# Shaping an antibody against a Clp ATPase C-terminal domain-containing protein

Our target is a Clp ATPase C-terminal domain-containing protein: MDKVARAFRPEFLNRIDETIIFNPLGREELKEIANLMLNELEERLKQKDIVLDVSDDAVNVLCSEGYDPANGARPLKRAIERLIAEPLGEMILEGEIKQGDRVSVDADDKNLITFRNNGFVRKKCS

Our starting antibody Fv, numbered sequentially along each chain: VH: EVQLVESGGVLVKPGGSLKLSCAASGFFFSRSSMSWVRQTPEKRLEWVATIFRGDPETYYTDDVKGRFTVSRDNARNNLFLQMSHLRSEDTGIYYCSRLNTPIGLKFWGRGTTLTVSS VL: DIQMTQSPTSLSVSVGETVTITCRISENVKDYVAWYQQKEGKSPQLLVYAADNLADGVPSRFSGSGSGTQYSLKINSLQSEDFGNYYCQHIYTAPGTFGGGTKVEIK

Folding the sequences together gives this model.
């Protein structure tokens, strides 16, 4: 659990943010950067035996929350931290998410980020 | 805009094999869970298979387990349904759809028609 | 598989009437129920999700309700463009099964 909690610290995004903060970003470029940041978060959690999958609908919400062409990727990094990493970290600390779980991150028609532990599929052992 | 275009449906004899395709555009395909749903001639809708995004898992309705395989090519934005040992009960219109887990099947393709008959 | 029993199988109604379609489910699906409309020759389209939320762009004359093992779709003051087939679906577990459908015909 300590290793999973460390994966959620803001420092894991610092390297990406430094690379891109000096360029104005268009909407398409921002979405590509979001994908890279989320891929890294997903991979870190997978190495700790938690499968995180973030949908395209969730990416679109993150990009809308983090779209500020004058400030590069910093608002997007903050949106990912606020809307995904922080809630996920709380759910892990509270025991709602455990080692071996699959967590689906999606967004509804009202642009609210949603979390579903162990996804859509649940079968009895048979 | 989201577009889903199914293809590959034809007339096949019982016991035959066929691969259906779905071309996707207008969204990050690799970040989308995808489903196949079929509609029988009697207009019933039947869930067939789902392939999840990320480190994908696949799920099938019991009727098709062992006969159908859902797969994806994220580099080319294609979803596939490989079917074997086809039966007359498999006849119908096959839709691909993008699954949104809090909502359901929000986006549907136009469908491709499979007929399994002697 | 979770069983979905949809009723009625068909309706013949006039414009302006109110229609209620019911879906009974073999176990509690915790409001993970969607409703779809399919017009002749077209693909299904989402109307309601999570039991009572209207999908974007759906007219307010449509509403969903229910909980647990019974859910309903209501069409107030039915319009001529509302004819077609209606389906419920649970998305609680795989397989996400559909109800048998309701054909709504306009007199």
């Amino acid at each position: 659990m300590d290793k999973v909690a460390r994966a959620f610290r803001p420092e894991f995004l610092n390297r990406i943010d430094e690379t891109i903060i000096f360029n104005p970003l268009g909407r398409e470029e921002l979405k590509e950067i979001a994908n890279l940041m989320l891929n890294e978060l997903e991979e870190r959690l997978k190495q700790k035996d938690i499968v995180l999958d973030v949908s395209d609908d969730a990416v679109n919400v993150l990009c809308s929350e983090g779209y500020d062409p004058a400030n590069g990727a910093r608002p997007l990094k903050r949106a990912i931290e606020r809307l995904i990493a922080e809630p996920l970290g709380e759910m892990i600390l509270e025991g709602e998410i455990k080692q071996g779980d699959r967590v689906s991150v999606d967004a509804d028609d009202k642009n609210l980020i949603t979390f579903r532990n162990n996804g859509f599929v649940r079968k009895k052992c048979s | 805009e989201v577009q889903l275009v199914e293809s590959g449906g034809v007339l096949v004899k019982p016991g035959g094999s066929l691969k259906l395709s779905c071309a996707a555009s207008g969204f990050f395909f690799s970040r989308s869970s995808m489903s196949w749903v079929r509609q029988t001639p009697e207009k019933r809708l039947e869930w067939v298979a789902t392939i999840f995004r990320g480190d994908p898992e696949t799920y099938y309705t019991d009727d098709v387990k062992g006969r159908f395989t859902v797969s994806r090519d994220n580099a080319r934005n294609n979803l596939f349904l490989q079917m074997s040992h086809l039966r007359s009960e498999d006849t119908g219109i096959y839709y691909c759809s993008r699954l949104n887990t809090p909502i359901g099947l929000k986006f549907w393709g136009r469908g491709t028609t499979l007929t399994v008959s002697s | 598989d979770i069983q979905m029993t949809q009723s009625p199988t068909s309706l013949s109604v006039s414009v302006g009437e109110t229609v209620t379609i019911t879906c009974r489910i073999s176990e509690n699906v915790k409001d993970y129920v969607a409703w779809y409309q399919q017009k002749e020759g077209k693909s299904p389209q989402l109307l309601v999700y999570a039991a009572d939320n209207l999908a974007d762009g759906v007219p307010s004359r449509f509403s969903g309700s229910g909980s647990g093992t019974q859910y309903s779709l209501k069409i107030n003051s039915l319009q001529s463009e509302d004819f077609g087939n209606y389906y419920c679906q649970h998305i609680y577990t795989a397989p996400g099964t559909f109800g048998g459908g309701t054909k709504v015909e306009i007199k």

All structures and binding effects here are computed predictions rather than measurements.

## Round 1: VH Arg31

We begin with glutamine in place of VH Arg31, and predicted affinity is far lower. The arginine hydrogen-bonds to target Asn35, Asn39 and the Val54 backbone, and forms a salt bridge with Glu42. The variant cannot be placed reliably, but shorter, neutral glutamine probably cannot sustain that network. The starting design remains our template, the best so far.

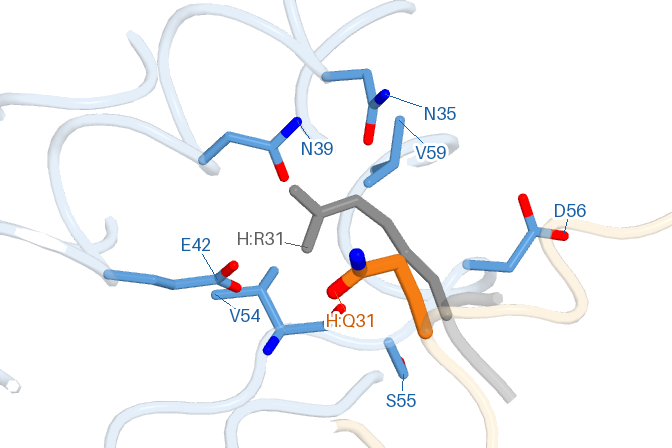
Glutamine (orange) in place of VH Arg31 (gray), overlaid on the template's pose, with target Asn35, Asn39 and Glu42 in blue. These views use one predicted model apiece and draw its polar contacts as dashes; the text follows the consensus of the predictions, so the two can differ.

## Round 2: VL Asp56

With glutamate in place of VL Asp56, predicted affinity is essentially unchanged. A backbone hydrogen bond to target Asp109 fades to a glancing contact, apparently at little cost. We keep the aspartate.

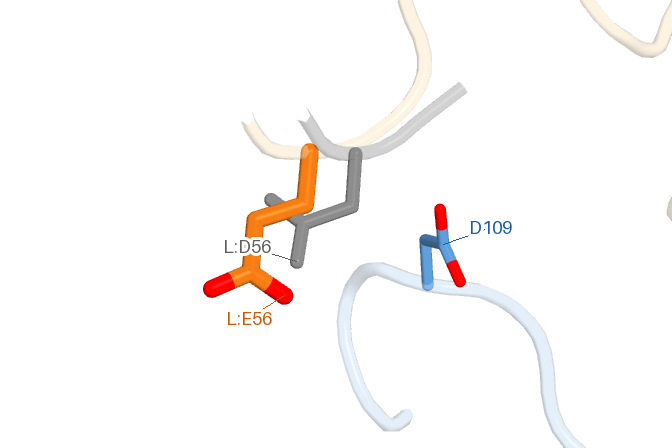
Glutamate in place of VL Asp56, with target Asp109.

## Round 3: VH Asp55 and Asn100, VL Asn53

Next come glutamate in place of VH Asp55, arginine in place of VH Asn100 and tyrosine in place of VL Asn53. Predicted affinity decreases sharply, so the template stands.

All the original residues make hydrogen bonds, VH Asn100 reaching target Asp57, Asp106 and the Ala107 backbone. Arginine might crowd that acidic site, but without a dependable structure or separate tests, we cannot assign blame.

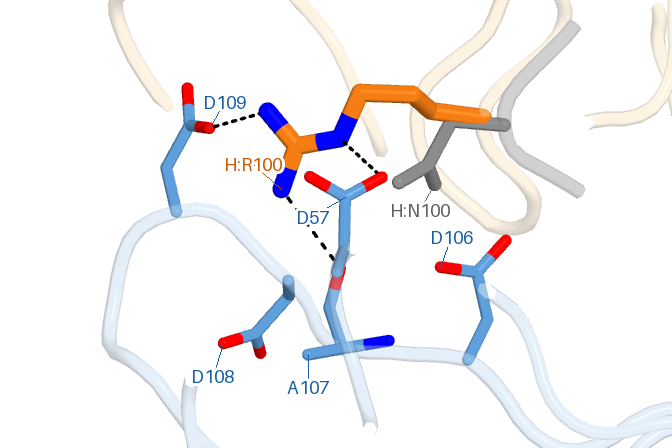
Arginine in place of VH Asn100, with target Asp57, Asp106 and Ala107.

## Round 4: VL Tyr92

Leucine in place of VL Tyr92 is predicted to destabilize the complex. The backbone hydrogen bond to target Arg116 survives, yet CDR-H2 loses packing against target Arg102 and Val121. Perhaps the mutation shifts how the antibody sits. Tyrosine stays.

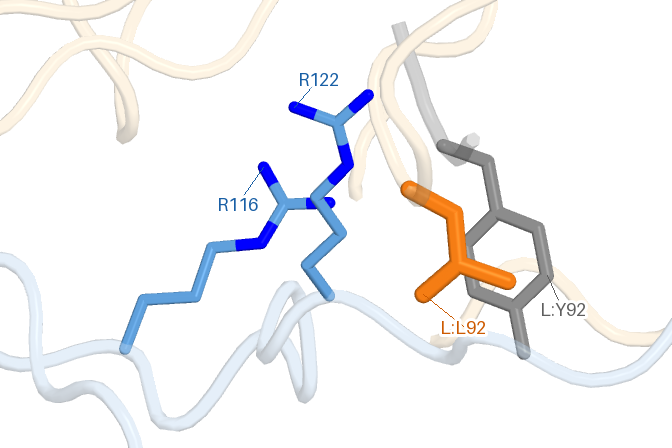
Leucine in place of VL Tyr92, with target Arg116 and Arg122.

## Round 5: VH Phe28 and Leu99, VL Tyr49

Now take tyrosine in place of VH Phe28, isoleucine in place of VH Leu99 and phenylalanine in place of VL Tyr49. Predicted affinity is much lower, and none is kept.

In the template, VH Phe28 rests against target Lys31 and Asp56, VH Leu99 against target Phe120, and VL Tyr49 against target Asp109. Even conservative mutations may spoil such packing, though this variant's structure is too uncertain to show how.

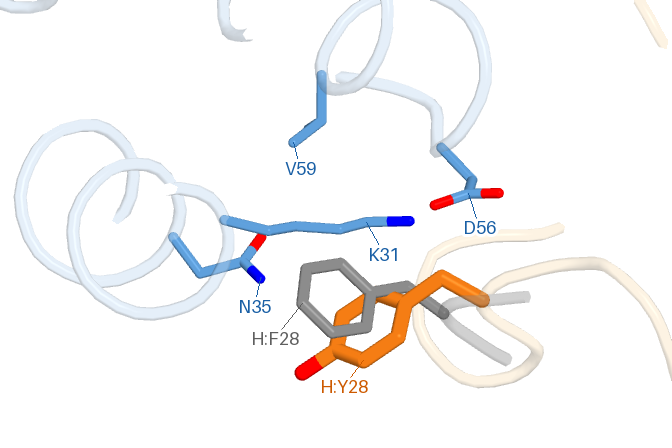
Tyrosine in place of VH Phe28, with target Lys31 and Asp56.

## Round 6: VH Arg31 and Tyr59, VL Thr93

With glycine in place of VH Arg31, serine in place of VH Tyr59 and lysine in place of VL Thr93, predicted affinity decreases steeply. No trustworthy binding geometry emerges. Given round 1, the lost arginine is a likely cause, although the tyrosine that meets target Val121 also goes. The template holds.

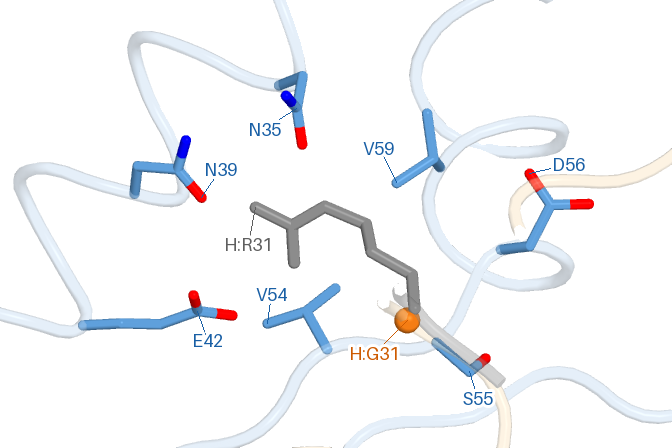
Glycine in place of VH Arg31, overlaid on the template's pose, with target Asn35, Asn39 and Glu42.

## Round 7: VH Ile103

With methionine in place of VH Ile103, predicted affinity increases, giving us a new template. Both side chains lie against target Asp108 and Asp109, so local contacts do not explain the gain. Elsewhere, packing shifts and VL Leu54 gains a backbone hydrogen bond to target Lys110.

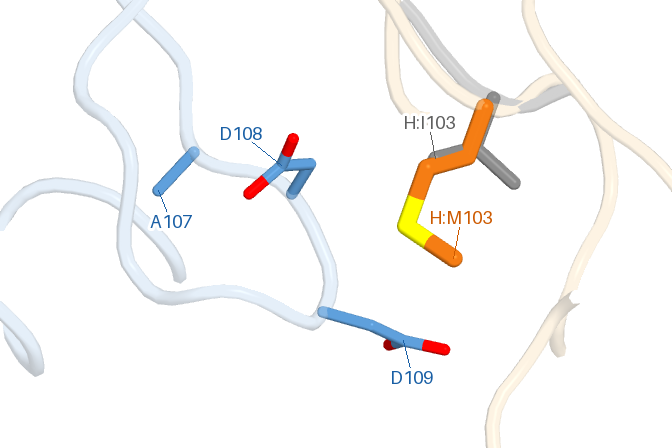
Methionine in place of VH Ile103, with target Asp108 and Asp109.

## Round 8: VL Ala55 and Asp56

Valine in place of VL Ala55 and serine in place of VL Asp56 leave predicted affinity about level. Valine, like alanine, only grazes target Asp109. Serine gives up a salt bridge to target Lys110 but removes a negative charge beside target Asp109, effects that may cancel. Neither is kept.

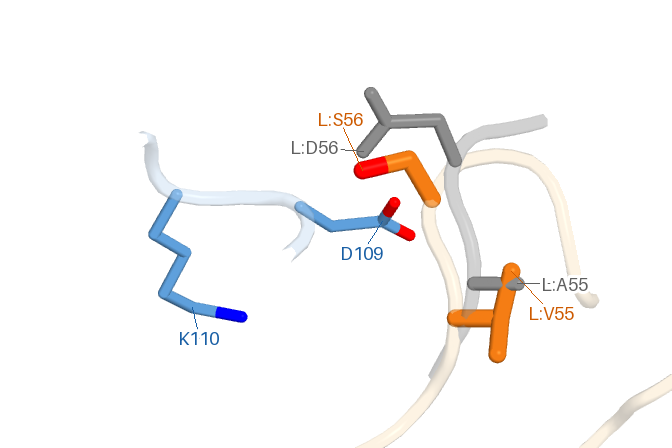
Valine and serine in place of VL Ala55 and Asp56, with target Asp109 and Lys110.

## Round 9: VH Met103

Glycine in place of VH Met103 is predicted to destabilize the complex severely, and its placement is uncertain. Glycine has no side chain to lay against target Asp108 and Asp109, and it may also loosen CDR-H3. Methionine stays.

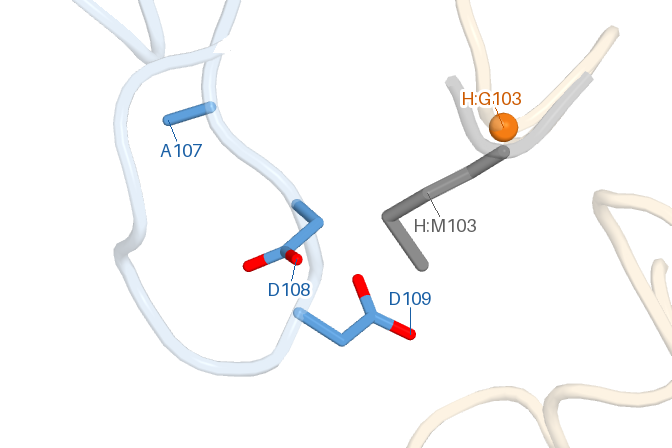
Glycine in place of VH Met103, with target Asp108 and Asp109.

## Round 10: VH Gly54 and Pro102

Here we have methionine in place of VH Gly54 and glutamate in place of VH Pro102. Predicted affinity is higher, and both enter the template.

Where glycine makes no lasting contact, methionine reaches target Val51 and Asp53. Glutamate retains proline's contact with target Thr114 but not with Asp106 or Asp108, while VH Thr101 gains a backbone hydrogen bond to target Arg116. Added packing or a relaxed loop could be responsible.

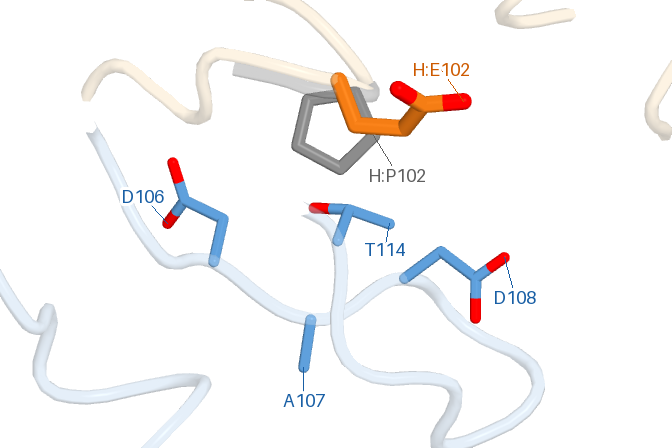
Glutamate in place of VH Pro102, with target Asp106, Asp108 and Thr114.

## Round 11: VL Ile91 and Ala94

With tyrosine in place of VL Ile91 and tryptophan in place of VL Ala94, predicted affinity hardly moves. Tyrosine repeats isoleucine's contacts with target Arg116 and Phe120. Tryptophan adds packing and a backbone hydrogen bond to that phenylalanine, but more contacts need not mean a net gain. The template is unchanged.

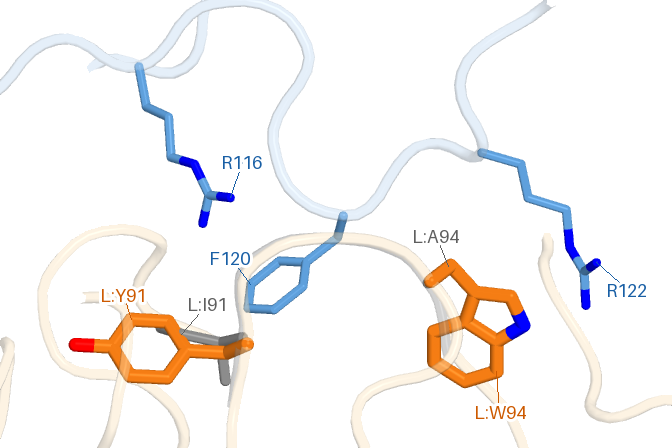
Tyrosine and tryptophan in place of VL Ile91 and Ala94, with target Arg116 and Phe120.

## Round 12: VH Met103

Isoleucine in place of VH Met103 gives similar predicted affinity, so methionine remains. Isoleucine touches target Asp108 but releases Asp109, against which VH Lys106 and VL Tyr49 now settle. Methionine's earlier advantage seems to depend on its surroundings.

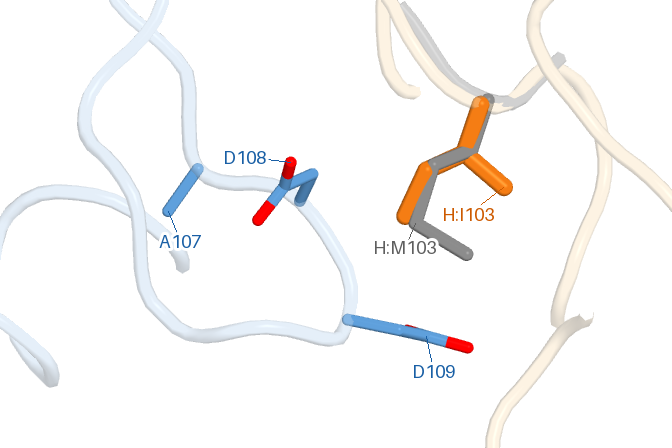
Isoleucine in place of VH Met103, with target Asp108 and Asp109.

## Round 13: VH Lys106

With histidine in place of VH Lys106, predicted affinity holds roughly steady. The salt bridge to target Asp109 disappears, but VL Tyr49 gains a hydrogen bond and packing there, possibly compensating. We retain lysine.

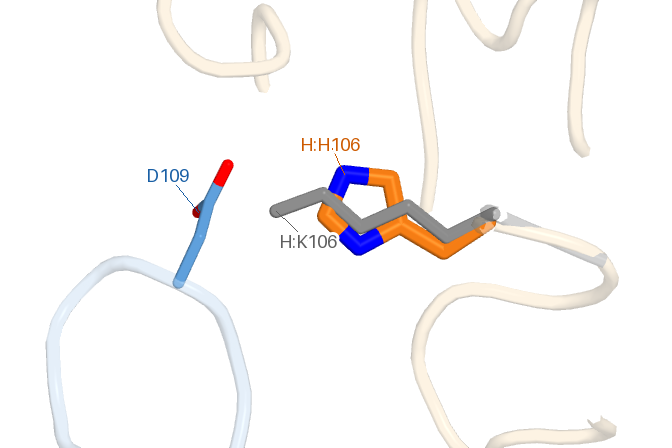
Histidine in place of VH Lys106, with target Asp109.

## Round 14: VH Phe52, VL Tyr32 and Tyr49

Consider tryptophan in place of VH Phe52, glutamate in place of VL Tyr32 and tryptophan in place of VL Tyr49. Predicted affinity decreases, and the template stays.

VH Trp52 adds contact with target Val121, and VL Glu32 forms salt bridges with target Arg116 and Arg122. However, VL position 49 loses its hydrogen bond to target Lys110, and VH Tyr59 lets go of target Arg122. Such losses may outweigh the gains, though no mutation is isolated.

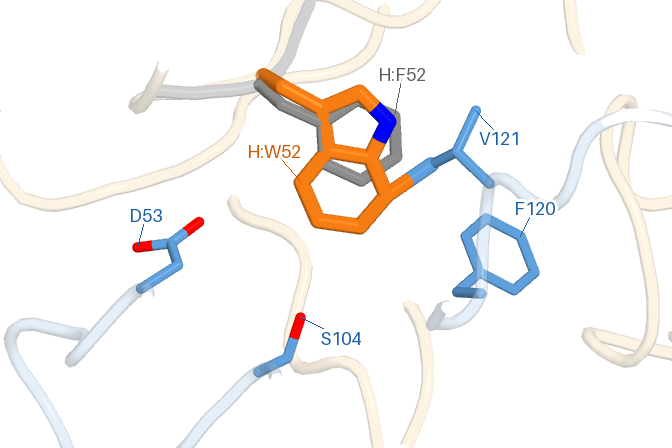
Tryptophan in place of VH Phe52, with target Phe120 and Val121.

## Round 15: VH Glu102 and Met103, VL Tyr92

Now come threonine in place of VH Glu102, isoleucine in place of VH Met103 and aspartate in place of VL Tyr92. Together they are predicted to stabilize the complex, and all are kept.

Threonine adds a hydrogen bond to target Thr114 and removes a negative charge near an acidic stretch. Aspartate gains a salt bridge to target Arg116 and a backbone hydrogen bond to Phe120. Isoleucine alone is neutral in round 12, so the other mutations probably supply the gain, in unknown shares.

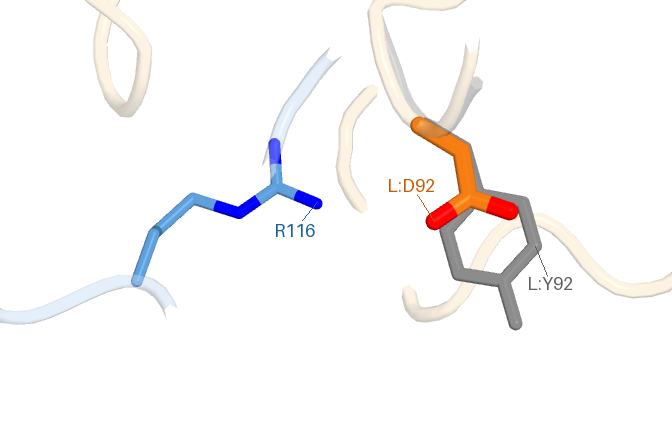
Aspartate in place of VL Tyr92, with target Arg116.

## The resulting design

Our best design is this one: VH: EVQLVESGGVLVKPGGSLKLSCAASGFFFSRSSMSWVRQTPEKRLEWVATIFRMDPETYYTDDVKGRFTVSRDNARNNLFLQMSHLRSEDTGIYYCSRLNTTIGLKFWGRGTTLTVSS VL: DIQMTQSPTSLSVSVGETVTITCRISENVKDYVAWYQQKEGKSPQLLVYAADNLADGVPSRFSGSGSGTQYSLKINSLQSEDFGNYYCQHIDTAPGTFGGGTKVEIK

It differs from the start by VH Met54, VH Thr102 and VL Asp92. Its predicted affinity is far higher, and its interface is modelled with confidence.

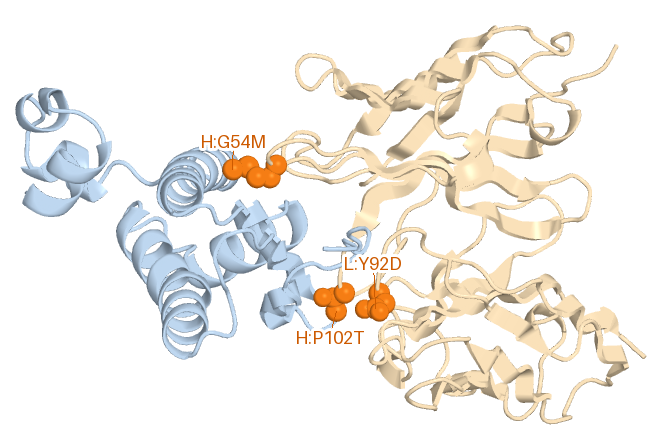
The final complex, target pale blue and antibody pale orange, with side chains that differ from the start as orange spheres.

## What this target wants

The predictions favor arginine at VH 31, facing the target helix around Glu42, and a substantial hydrophobic side chain at VH 103. In combination, they favor methionine at VH 54 against target Val51, a small hydrogen-bonding residue at VH 102 beside target Thr114, and an acid at VL 92 opposite target Arg116.

They argue against shortening VH Arg31, against glycine at VH 103 and against leucine at VL 92. More tentatively, since these change only in groups, they favor preserving the packing of VH Phe28 and Leu99 and the hydrogen bonds of VH Asn100. Extra aromatic bulk around target Phe120 shows no predicted benefit in the combinations tried.